Target, GD24071 from Cyclorrhapha: MQNASQNYFQRLKRRMTRLFVTTRWDDTIKRLMGTIERLGGYTCKFGDDGVVTVSTVDRNKLRLVFKAHIIEMDGKILVDCRLSKGCGLEFKRRFIKIKNALEDIVLKGPTTWPIAIATNSVP

Starting nanobody: EVQLVESGGGLVQAGGSLRLFCAASGFTVSDELMAWLRQAPGKRREWVALILTETIKLYADSVKDRFTISRDNAKNTVSLQMNSLKPEDTAIYFCARLVNGKADLWGQGTQVTVSS

Here is the predicted structure of the unmutated complex.
Amino acid sequence: MQNASQNYFQRLKRRMTRLFVTTRWDDTIKRLMGTIERLGGYTCKFGDDGVVTVSTVDRNKLRLVFKAHIIEMDGKILVDCRLSKGCGLEFKRRFIKIKNALEDIVLKGPTTWPIAIATNSVP
Amino acid sequence: EVQLVESGGGLVQAGGSLRLFCAASGFTVSDELMAWLRQAPGKRREWVALILTETIKLYADSVKDRFTISRDNAKNTVSLQMNSLKPEDTAIYFCARLVNGKADLWGQGTQVTVSS
């Protein structure tokens, strides 16, 4: 029971914190980092793997750390945010603020993915 | 034509400071994402600092609060101020322009050696 609930929440968090965007990588990172800066209270660092680590302190004075990775996939840019440390609910709350600030560049709807890409591998 | 040239490297004692310069020709640094990378002997080239805008700068964890990336648009240069240097900062340092998150142009590099 608890194991199934944990897996469900893990999958839900991953789906809810990924955004396809219409901007190129360079503009996407500027928009993302500009949003994080404007929201305030965050410390950011750039890692060897091209991942941005974002740190803050939540409302309960507990450390919250998530990682953002900007990945090119088939001509589209994915912003993938993953919780590294801290409360998942606090992470989701902050991700929603970031997503809302980026709404104008978010690619609308999962139906924009062609079925051929999802079912066909090119060698 | 399109070129990046690094300078300012040298030998410095641990705890010391050094300022690297990167001169760009053939393009305008203020229009681009610019970065410093480094490569220590036997290691992969790693990111050191990235400047996105005049106010948004990103650093590797190992150099944060010790290194500062900046650019001088009038001189079309990027610089890296390195303070509190450690022997593990010893590397060849490269200035780079990024396109789609990848370095597409970099110079020959400048050697920084930090003695203990």
């Amino acid at each position: 029971m608890q194991n199934a609930s944990q897996n469900y929440f893990q999958r839900l968090k991953r789906r809810m914190t990924r955004l396809f965007v219409t901007t190129r990588w360079d503009d996407t990172i500027k928009r993302l980092m500009g949003t994080i800066e404007r929201l305030g209270g965050y410390t950011c660092k750039f890692g060897d793997d091209g991942v941005v680590t974002v740190s803050t302190v939540d409302r309960n004075k507990l450390r919250l750390v998530f990682k953002a990775h900007i990945i090119e996939m088939d001509g589209k840019i994915l912003v993938d945010c993953r919780l590294s440390k801290g409360c998942g609910l606090e992470f989701k709350r902050r991700f929603i603020k970031i997503k809302n600030a980026l709404e104008d560049i978010v690619l609308k709807g999962p139906t924009t993915w062609p079925i051929a890409i999802a079912t066909n591998s090119v060698p | 034509e399109v070129q990046l040239v690094e300078s300012g490297g040298g030998l410095v004692q641990a705890g010391g400071s050094l300022r690297l310069f990167c001169a760009a020709s053939g393009f305008t640094v203020s229009d681009e994402l610019m970065a410093w990378l480094r490569q220590a002997p036997g290691k992969r080239r790693e990111w050191v600092a990235l400047i996105l805008t005049e106010t948004i700068k990103l650093y590797a964890d190992s150099v944060k609060d010790r290194f500062t990336i900046s650019r001088d648009n009038a001189k079309n240069t990027v610089s890296l101020q390195m303070n509190s240097l450690k022997p593990e900062d010893t590397a060849i340092y490269f200035c780079a322009r990024l396109v789609n998150g990848k370095a597409d142009l970099w110079g020959q590099g400048t050697q920084v050696t930090v003695s203990s």

The site on the target comprised helical residues Trp25, Asp26, Ile29, Lys30, Met33, Gly34 and Glu37, strand residues Thr43 through Gly47 and Val52, and loop residues Arg24 and Asp48. Nanobody numbering is sequential along the chain. All structures and binding outcomes here were predicted by a model, and none was measured experimentally.

Each variant was compared with the parent, the best design up to that point. All substitutions were in the nanobody.

## Variant 1

With isoleucine in place of Leu52 (CDR2), isoleucine in place of Val99 and proline in place of Gly101 (both CDR3), the design was predicted to bind far worse. Leu52 had rested against the target's Ile29 and Met33, while the other two only grazed its Asp26 region. The variant had no reliable placement, so the cause remained unclear.

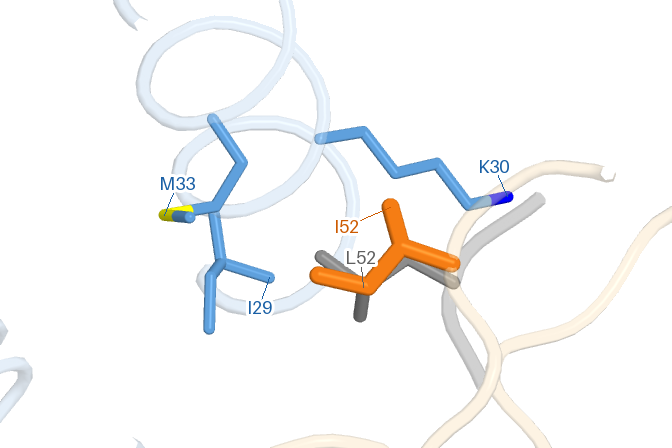
Isoleucine in place of Leu52 near target Ile29, Lys30 and Met33, with the old side chain gray, the new one orange and the target blue. The close-ups each come from a single predicted structure, whose polar contacts are dashed; only those that persist from model to model count as bonds in the text.

## Variant 2

Phenylalanine in place of Leu33 (CDR1) and isoleucine in place of Leu52 were strongly disfavored by the calculation. Leu33 had lain against target Asp26 and Lys30, and the model could no longer settle on a complex. Both substitutions kept hydrophobic character, suggesting that shape also mattered along this helix.

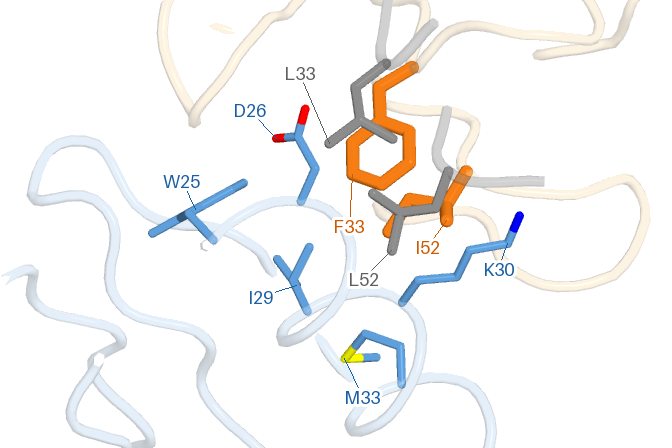
Phenylalanine at 33 and isoleucine at 52, with target Asp26, Ile29, Lys30 and Met33.

## Variant 3

This variant carried leucine in place of Ile56 (CDR2), tyrosine in place of Val99 and aspartate in place of Asn100 (CDR3), and it ranked worse. Leu56 extended the contact with target Met33 to Gly34 and Glu37, and Tyr99 leaned on target Arg24. Asp100 kept a backbone hydrogen bond to target Asp26 and gained a salt bridge with Arg24, but brought negative charge near Asp26. That repulsion was a possible cost, though the contacts gave no clear explanation.

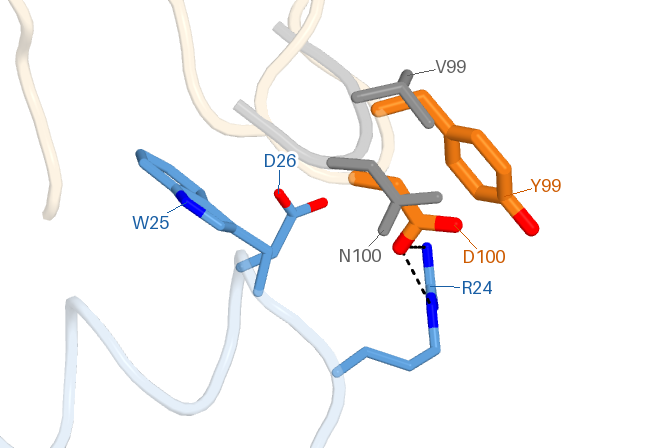
Aspartate at 100 and tyrosine at 99, with target Arg24, Trp25 and Asp26.

## Variant 4

Tryptophan in place of Tyr59 (CDR2) and tyrosine in place of Leu98 (CDR3) made the modelled interaction much weaker, leaving its geometry uncertain. Tyr59 had formed a backbone-to-backbone hydrogen bond with target Phe46, and Leu98 had only brushed target Asp26. Either larger side chain may have disturbed its surroundings.

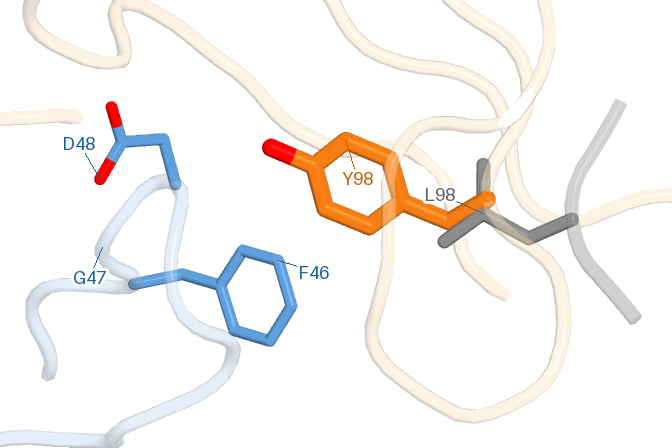
Tyrosine in place of Leu98, with target Phe46, Gly47 and Asp48.

## Variant 5

Arginine in place of Leu52, leucine in place of Ile56 and valine in place of Gly101 left the nanobody far less likely to bind, by the model. No dependable complex emerged. Arginine plausibly suited the nonpolar target Ile29 and Met33 poorly, and valine may have restricted the loop beside target Trp25.

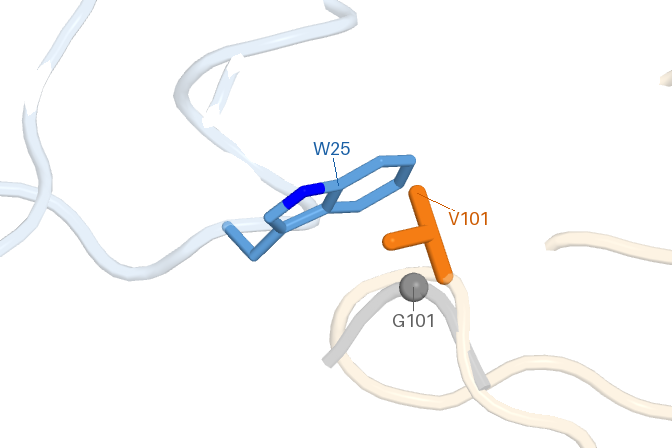
Valine in place of Gly101 near target Trp25, overlaid on the parent's pose.

## Variant 6

The design with lysine in place of Leu33, tryptophan in place of Leu52 and aspartate in place of Gly101 ranked far worse. Its position on the target was unresolved. In the parent's arrangement, Lys33 would have approached the like charge of target Lys30, and Asp101 that of target Asp26, while Trp52 would have needed extra room.

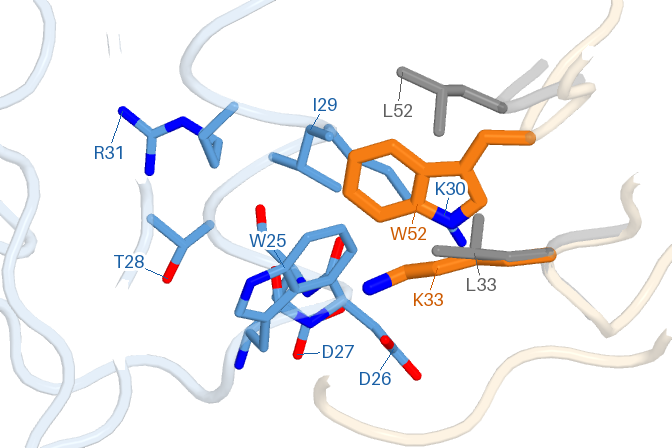
Tryptophan at 52 and lysine at 33 near target Asp26, Ile29 and Lys30, overlaid on the parent's pose.

## Variant 7

The calculation heavily disfavored glutamine in place of Leu33 together with methionine in place of Ile56. It found no convincing arrangement. Branched hydrophobic residues that had covered target Asp26, Lys30 and Met33 became more flexible ones, which may have fitted less snugly.

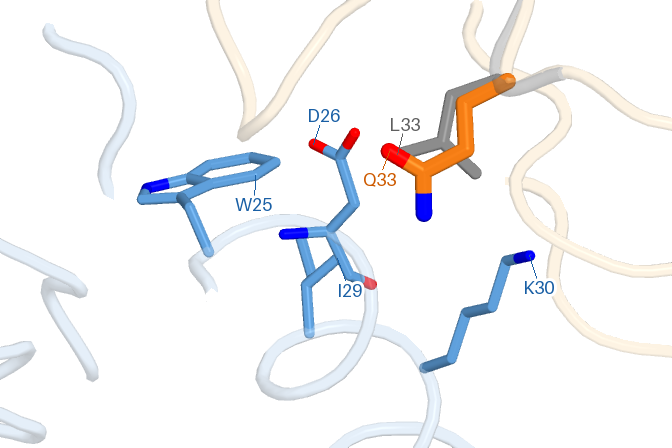
Glutamine in place of Leu33 near target Asp26, Ile29 and Lys30, overlaid on the parent's pose.

## Variant 8

With aspartate in place of Leu33, methionine in place of Leu52 and phenylalanine in place of Asn100, predicted binding was much worse. The model could not place this variant reliably. Asp33 would have traded nonpolar packing for a charge beside target Asp26, and Phe100 would have added bulk where the parent hydrogen-bonded to that same residue.

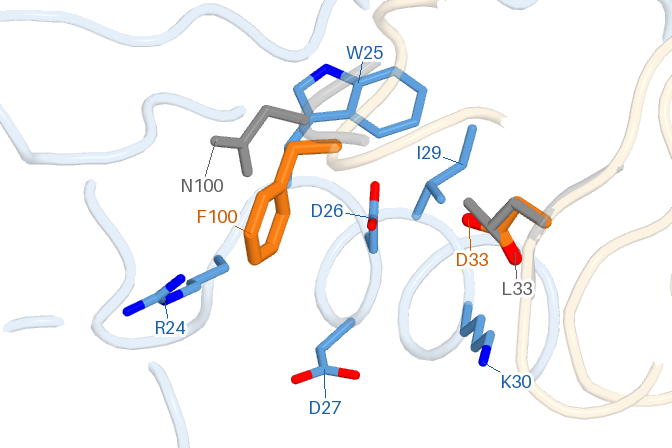
Phenylalanine at 100 and aspartate at 33 near target Arg24, Asp26 and Lys30, overlaid on the parent's pose.

## Variant 9

Valine in place of Thr55 (CDR2) and leucine in place of Tyr59 ranked far below the parent. The binding geometry became uncertain, although Thr55 had scarcely reached target Glu37, and leucine could in principle have kept the backbone bond to target Phe46. The contacts did not explain the loss.

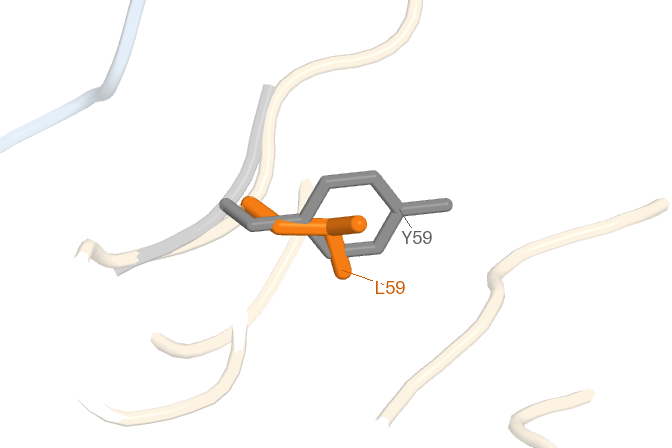
Leucine in place of Tyr59, overlaid on the parent's pose, with no target residue close enough to draw.

## Variant 10

For glutamate in place of Leu33, phenylalanine in place of Leu50 (CDR2) and phenylalanine in place of Leu52, the modelled interaction became far weaker. No trustworthy complex formed. Leu50 had packed against target Phe46, so the rings may have crowded both strand and helix. Any attraction between Glu33 and target Lys30 evidently failed to compensate.

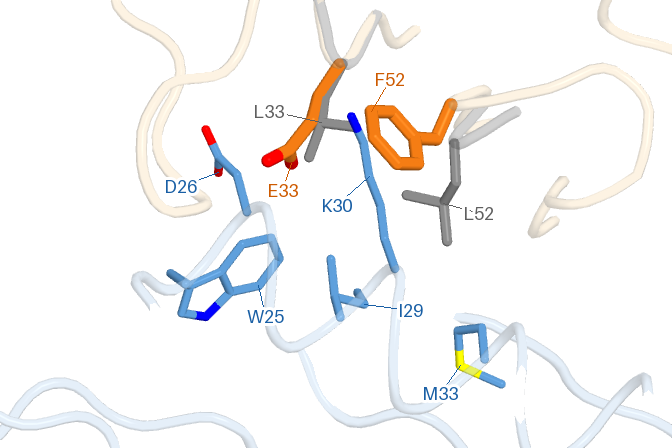
Phenylalanine at 52 and glutamate at 33 near target Asp26, Ile29, Lys30 and Met33, overlaid on the parent's pose.

## Variant 11

Isoleucine in place of Leu33, leucine in place of Ile56 and aspartate in place of Asn100 were favored by the calculation, and this design became the parent. Ile33 kept the packing on target Asp26 and Lys30, while Leu56 reached beyond target Met33 to Gly34 and Glu37. Asp100 retained the backbone hydrogen bond to target Asp26 despite their like charges.

Variant 3 had shared Leu56 and Asp100 but ranked worse. The difference therefore lay in gaining Ile33, keeping Val99, or both.

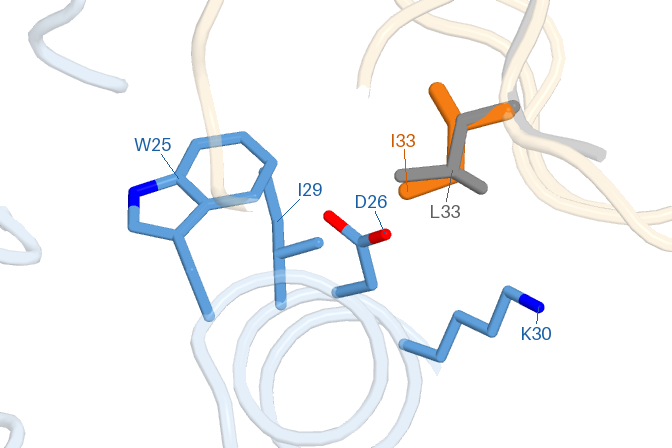
Isoleucine in place of Leu33, with target Trp25, Asp26, Ile29 and Lys30.

## Variant 12

Glutamate in place of Leu52 and asparagine in place of Tyr59 made binding much less likely, by the model, which gave no firm placement. Tyr59 had only lightly touched target Lys45 and Phe46 in this parent. Burying a carboxylate against target Ile29 and Met33 was a plausible penalty.

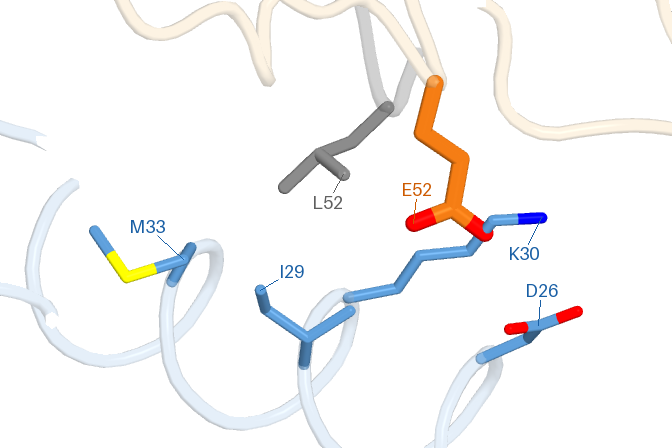
Glutamate in place of Leu52 near target Ile29, Lys30 and Met33, overlaid on the parent's pose.

## Variant 13

With arginine in place of Ile33, isoleucine in place of Leu56 and alanine in place of Leu58 (CDR2), the nanobody ranked far worse. The predicted complex was unreliable. Leu58 had bridged target Met33, Cys44 and Phe46, and alanine probably left a gap between helix and strand. Arg33 would also have put positive charge near target Lys30.

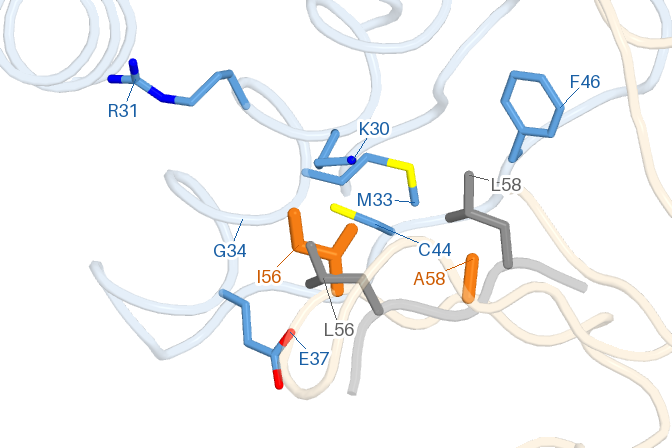
Isoleucine at 56 and alanine at 58, with target Met33, Gly34, Glu37, Cys44 and Phe46.

## Variant 14

Proline in place of Leu52, proline in place of Tyr59 and glutamine in place of Leu98 greatly weakened the modelled interaction. No clear binding arrangement remained. Proline lacks a backbone amide hydrogen and may have distorted CDR2, while glutamine removed a hydrophobic side chain that now lay against target Trp25.

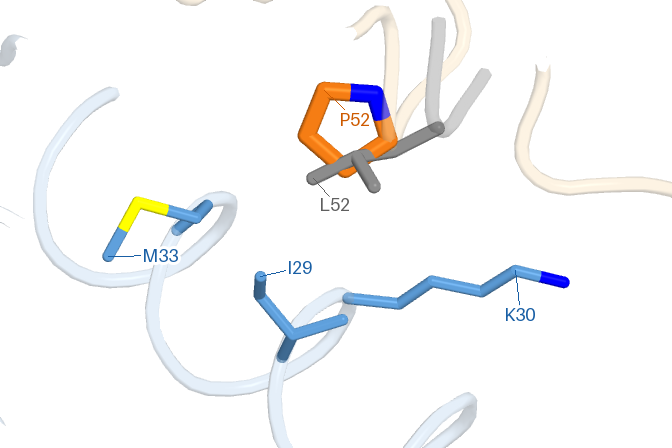
Proline in place of Leu52, with target Ile29, Lys30 and Met33.

## Variant 15

With valine in place of Leu98 and proline in place of Ala103 (CDR3), the design was predicted to bind better and became the parent. Val98 only skimmed target Trp25 and Asp26, giving up leucine's packing on Trp25, and position 103 made no lasting contact before or after. The contacts did not account for the gain, though both residues might have stiffened CDR3.

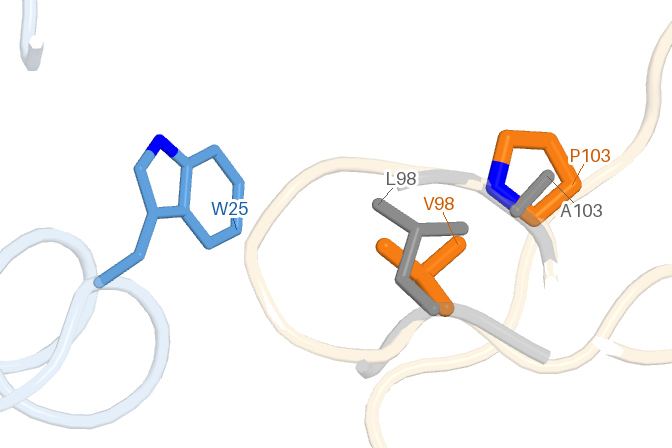
Valine at 98 and proline at 103, with target Trp25.

## Variant 16

Threonine in place of Val29, tyrosine in place of Glu32 (both CDR1) and aspartate in place of Glu54 (CDR2) strengthened the modelled interaction, and all were carried forward. None of these positions consistently touched the target, before or after. However, nanobody Gly101 gained a backbone hydrogen bond to target Asp26, suggesting an indirect adjustment of the loops.

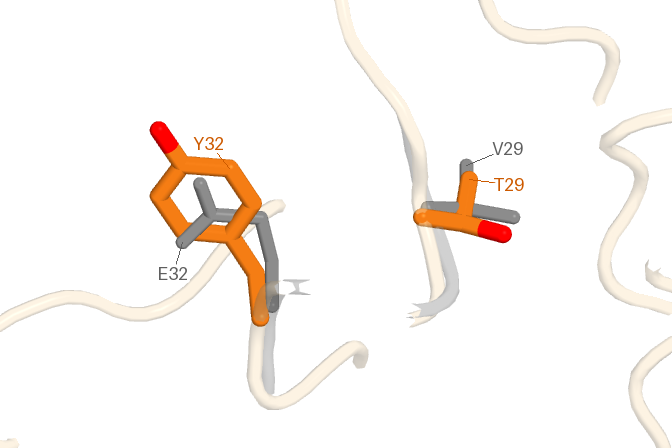
Threonine at 29 and tyrosine at 32, with no target residue close enough to draw.

## Variant 17

Tyrosine in place of Ile33 and valine in place of Gly101 were sharply disfavored by the calculation. The model lost confidence in the complex. The ring may have been too large beside target Asp26 and Lys30, or valine may have upset the backbone shape that let Gly101 bond to Asp26.

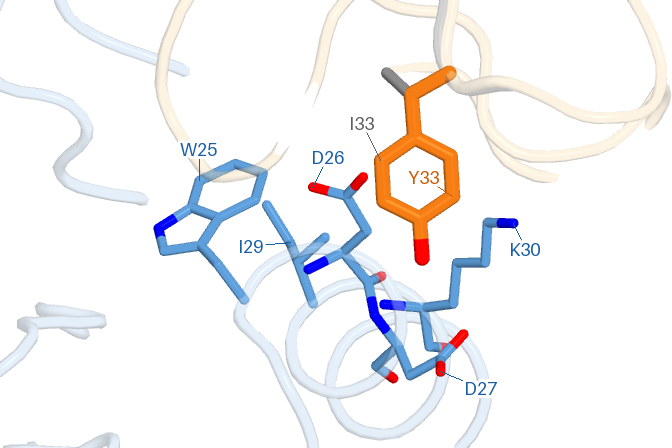
Tyrosine in place of Ile33 near target Asp26, Ile29 and Lys30, overlaid on the parent's pose.

## The final design and the target's preferences

Variant 16 was the best overall, ranking far above the start with a confidently predicted interface. It carried Thr29, Tyr32, Ile33, Asp54, Leu56, Val98, Asp100 and Pro103.

Final nanobody: EVQLVESGGGLVQAGGSLRLFCAASGFTTSDYIMAWLRQAPGKRREWVALILTDTLKLYADSVKDRFTISRDNAKNTVSLQMNSLKPEDTAIYFCARVVDGKPDLWGQGTQVTVSS

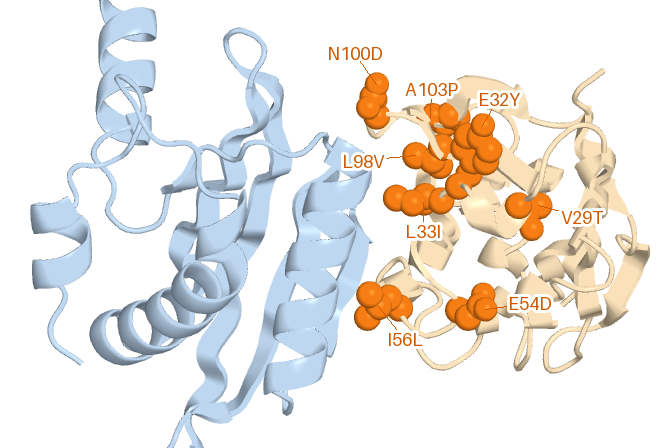
The final complex, with the target pale blue, the nanobody pale orange and side chains that differ from the start as orange spheres.

The predictions favored medium-sized, branched hydrophobic side chains along the target's helix: Ile33 against target Asp26 and Lys30, Leu52 against Ile29 and Met33, and Leu56 against Met33, Gly34 and Glu37. Nanobody Leu58 spanned target Met33, Cys44, Phe46 and Val52, while nanobody Trp47 and Leu50 also covered Phe46.

Polar contacts flanked this core. Nanobody Tyr59 paired its backbone with target Phe46, and framework Asp61 formed a salt bridge with target Lys45. In CDR3, Asp100 formed a salt bridge with target Arg24, and both it and Gly101 made backbone hydrogen bonds to target Asp26. Like charges were tolerated between nanobody Asp100 and target Asp26, and between nanobody Glu46 and target Asp48.

The predictions argued against aromatic, polar or charged residues at nanobody position 33, against replacing Leu52, Tyr59 or Gly101 and, on thinner evidence, against enlarging Leu50 or shrinking Leu58. Because every variant combined substitutions, these remained inferences. What the model favored was an intact aliphatic core, with conservative changes on it and further tuning in the loops around it.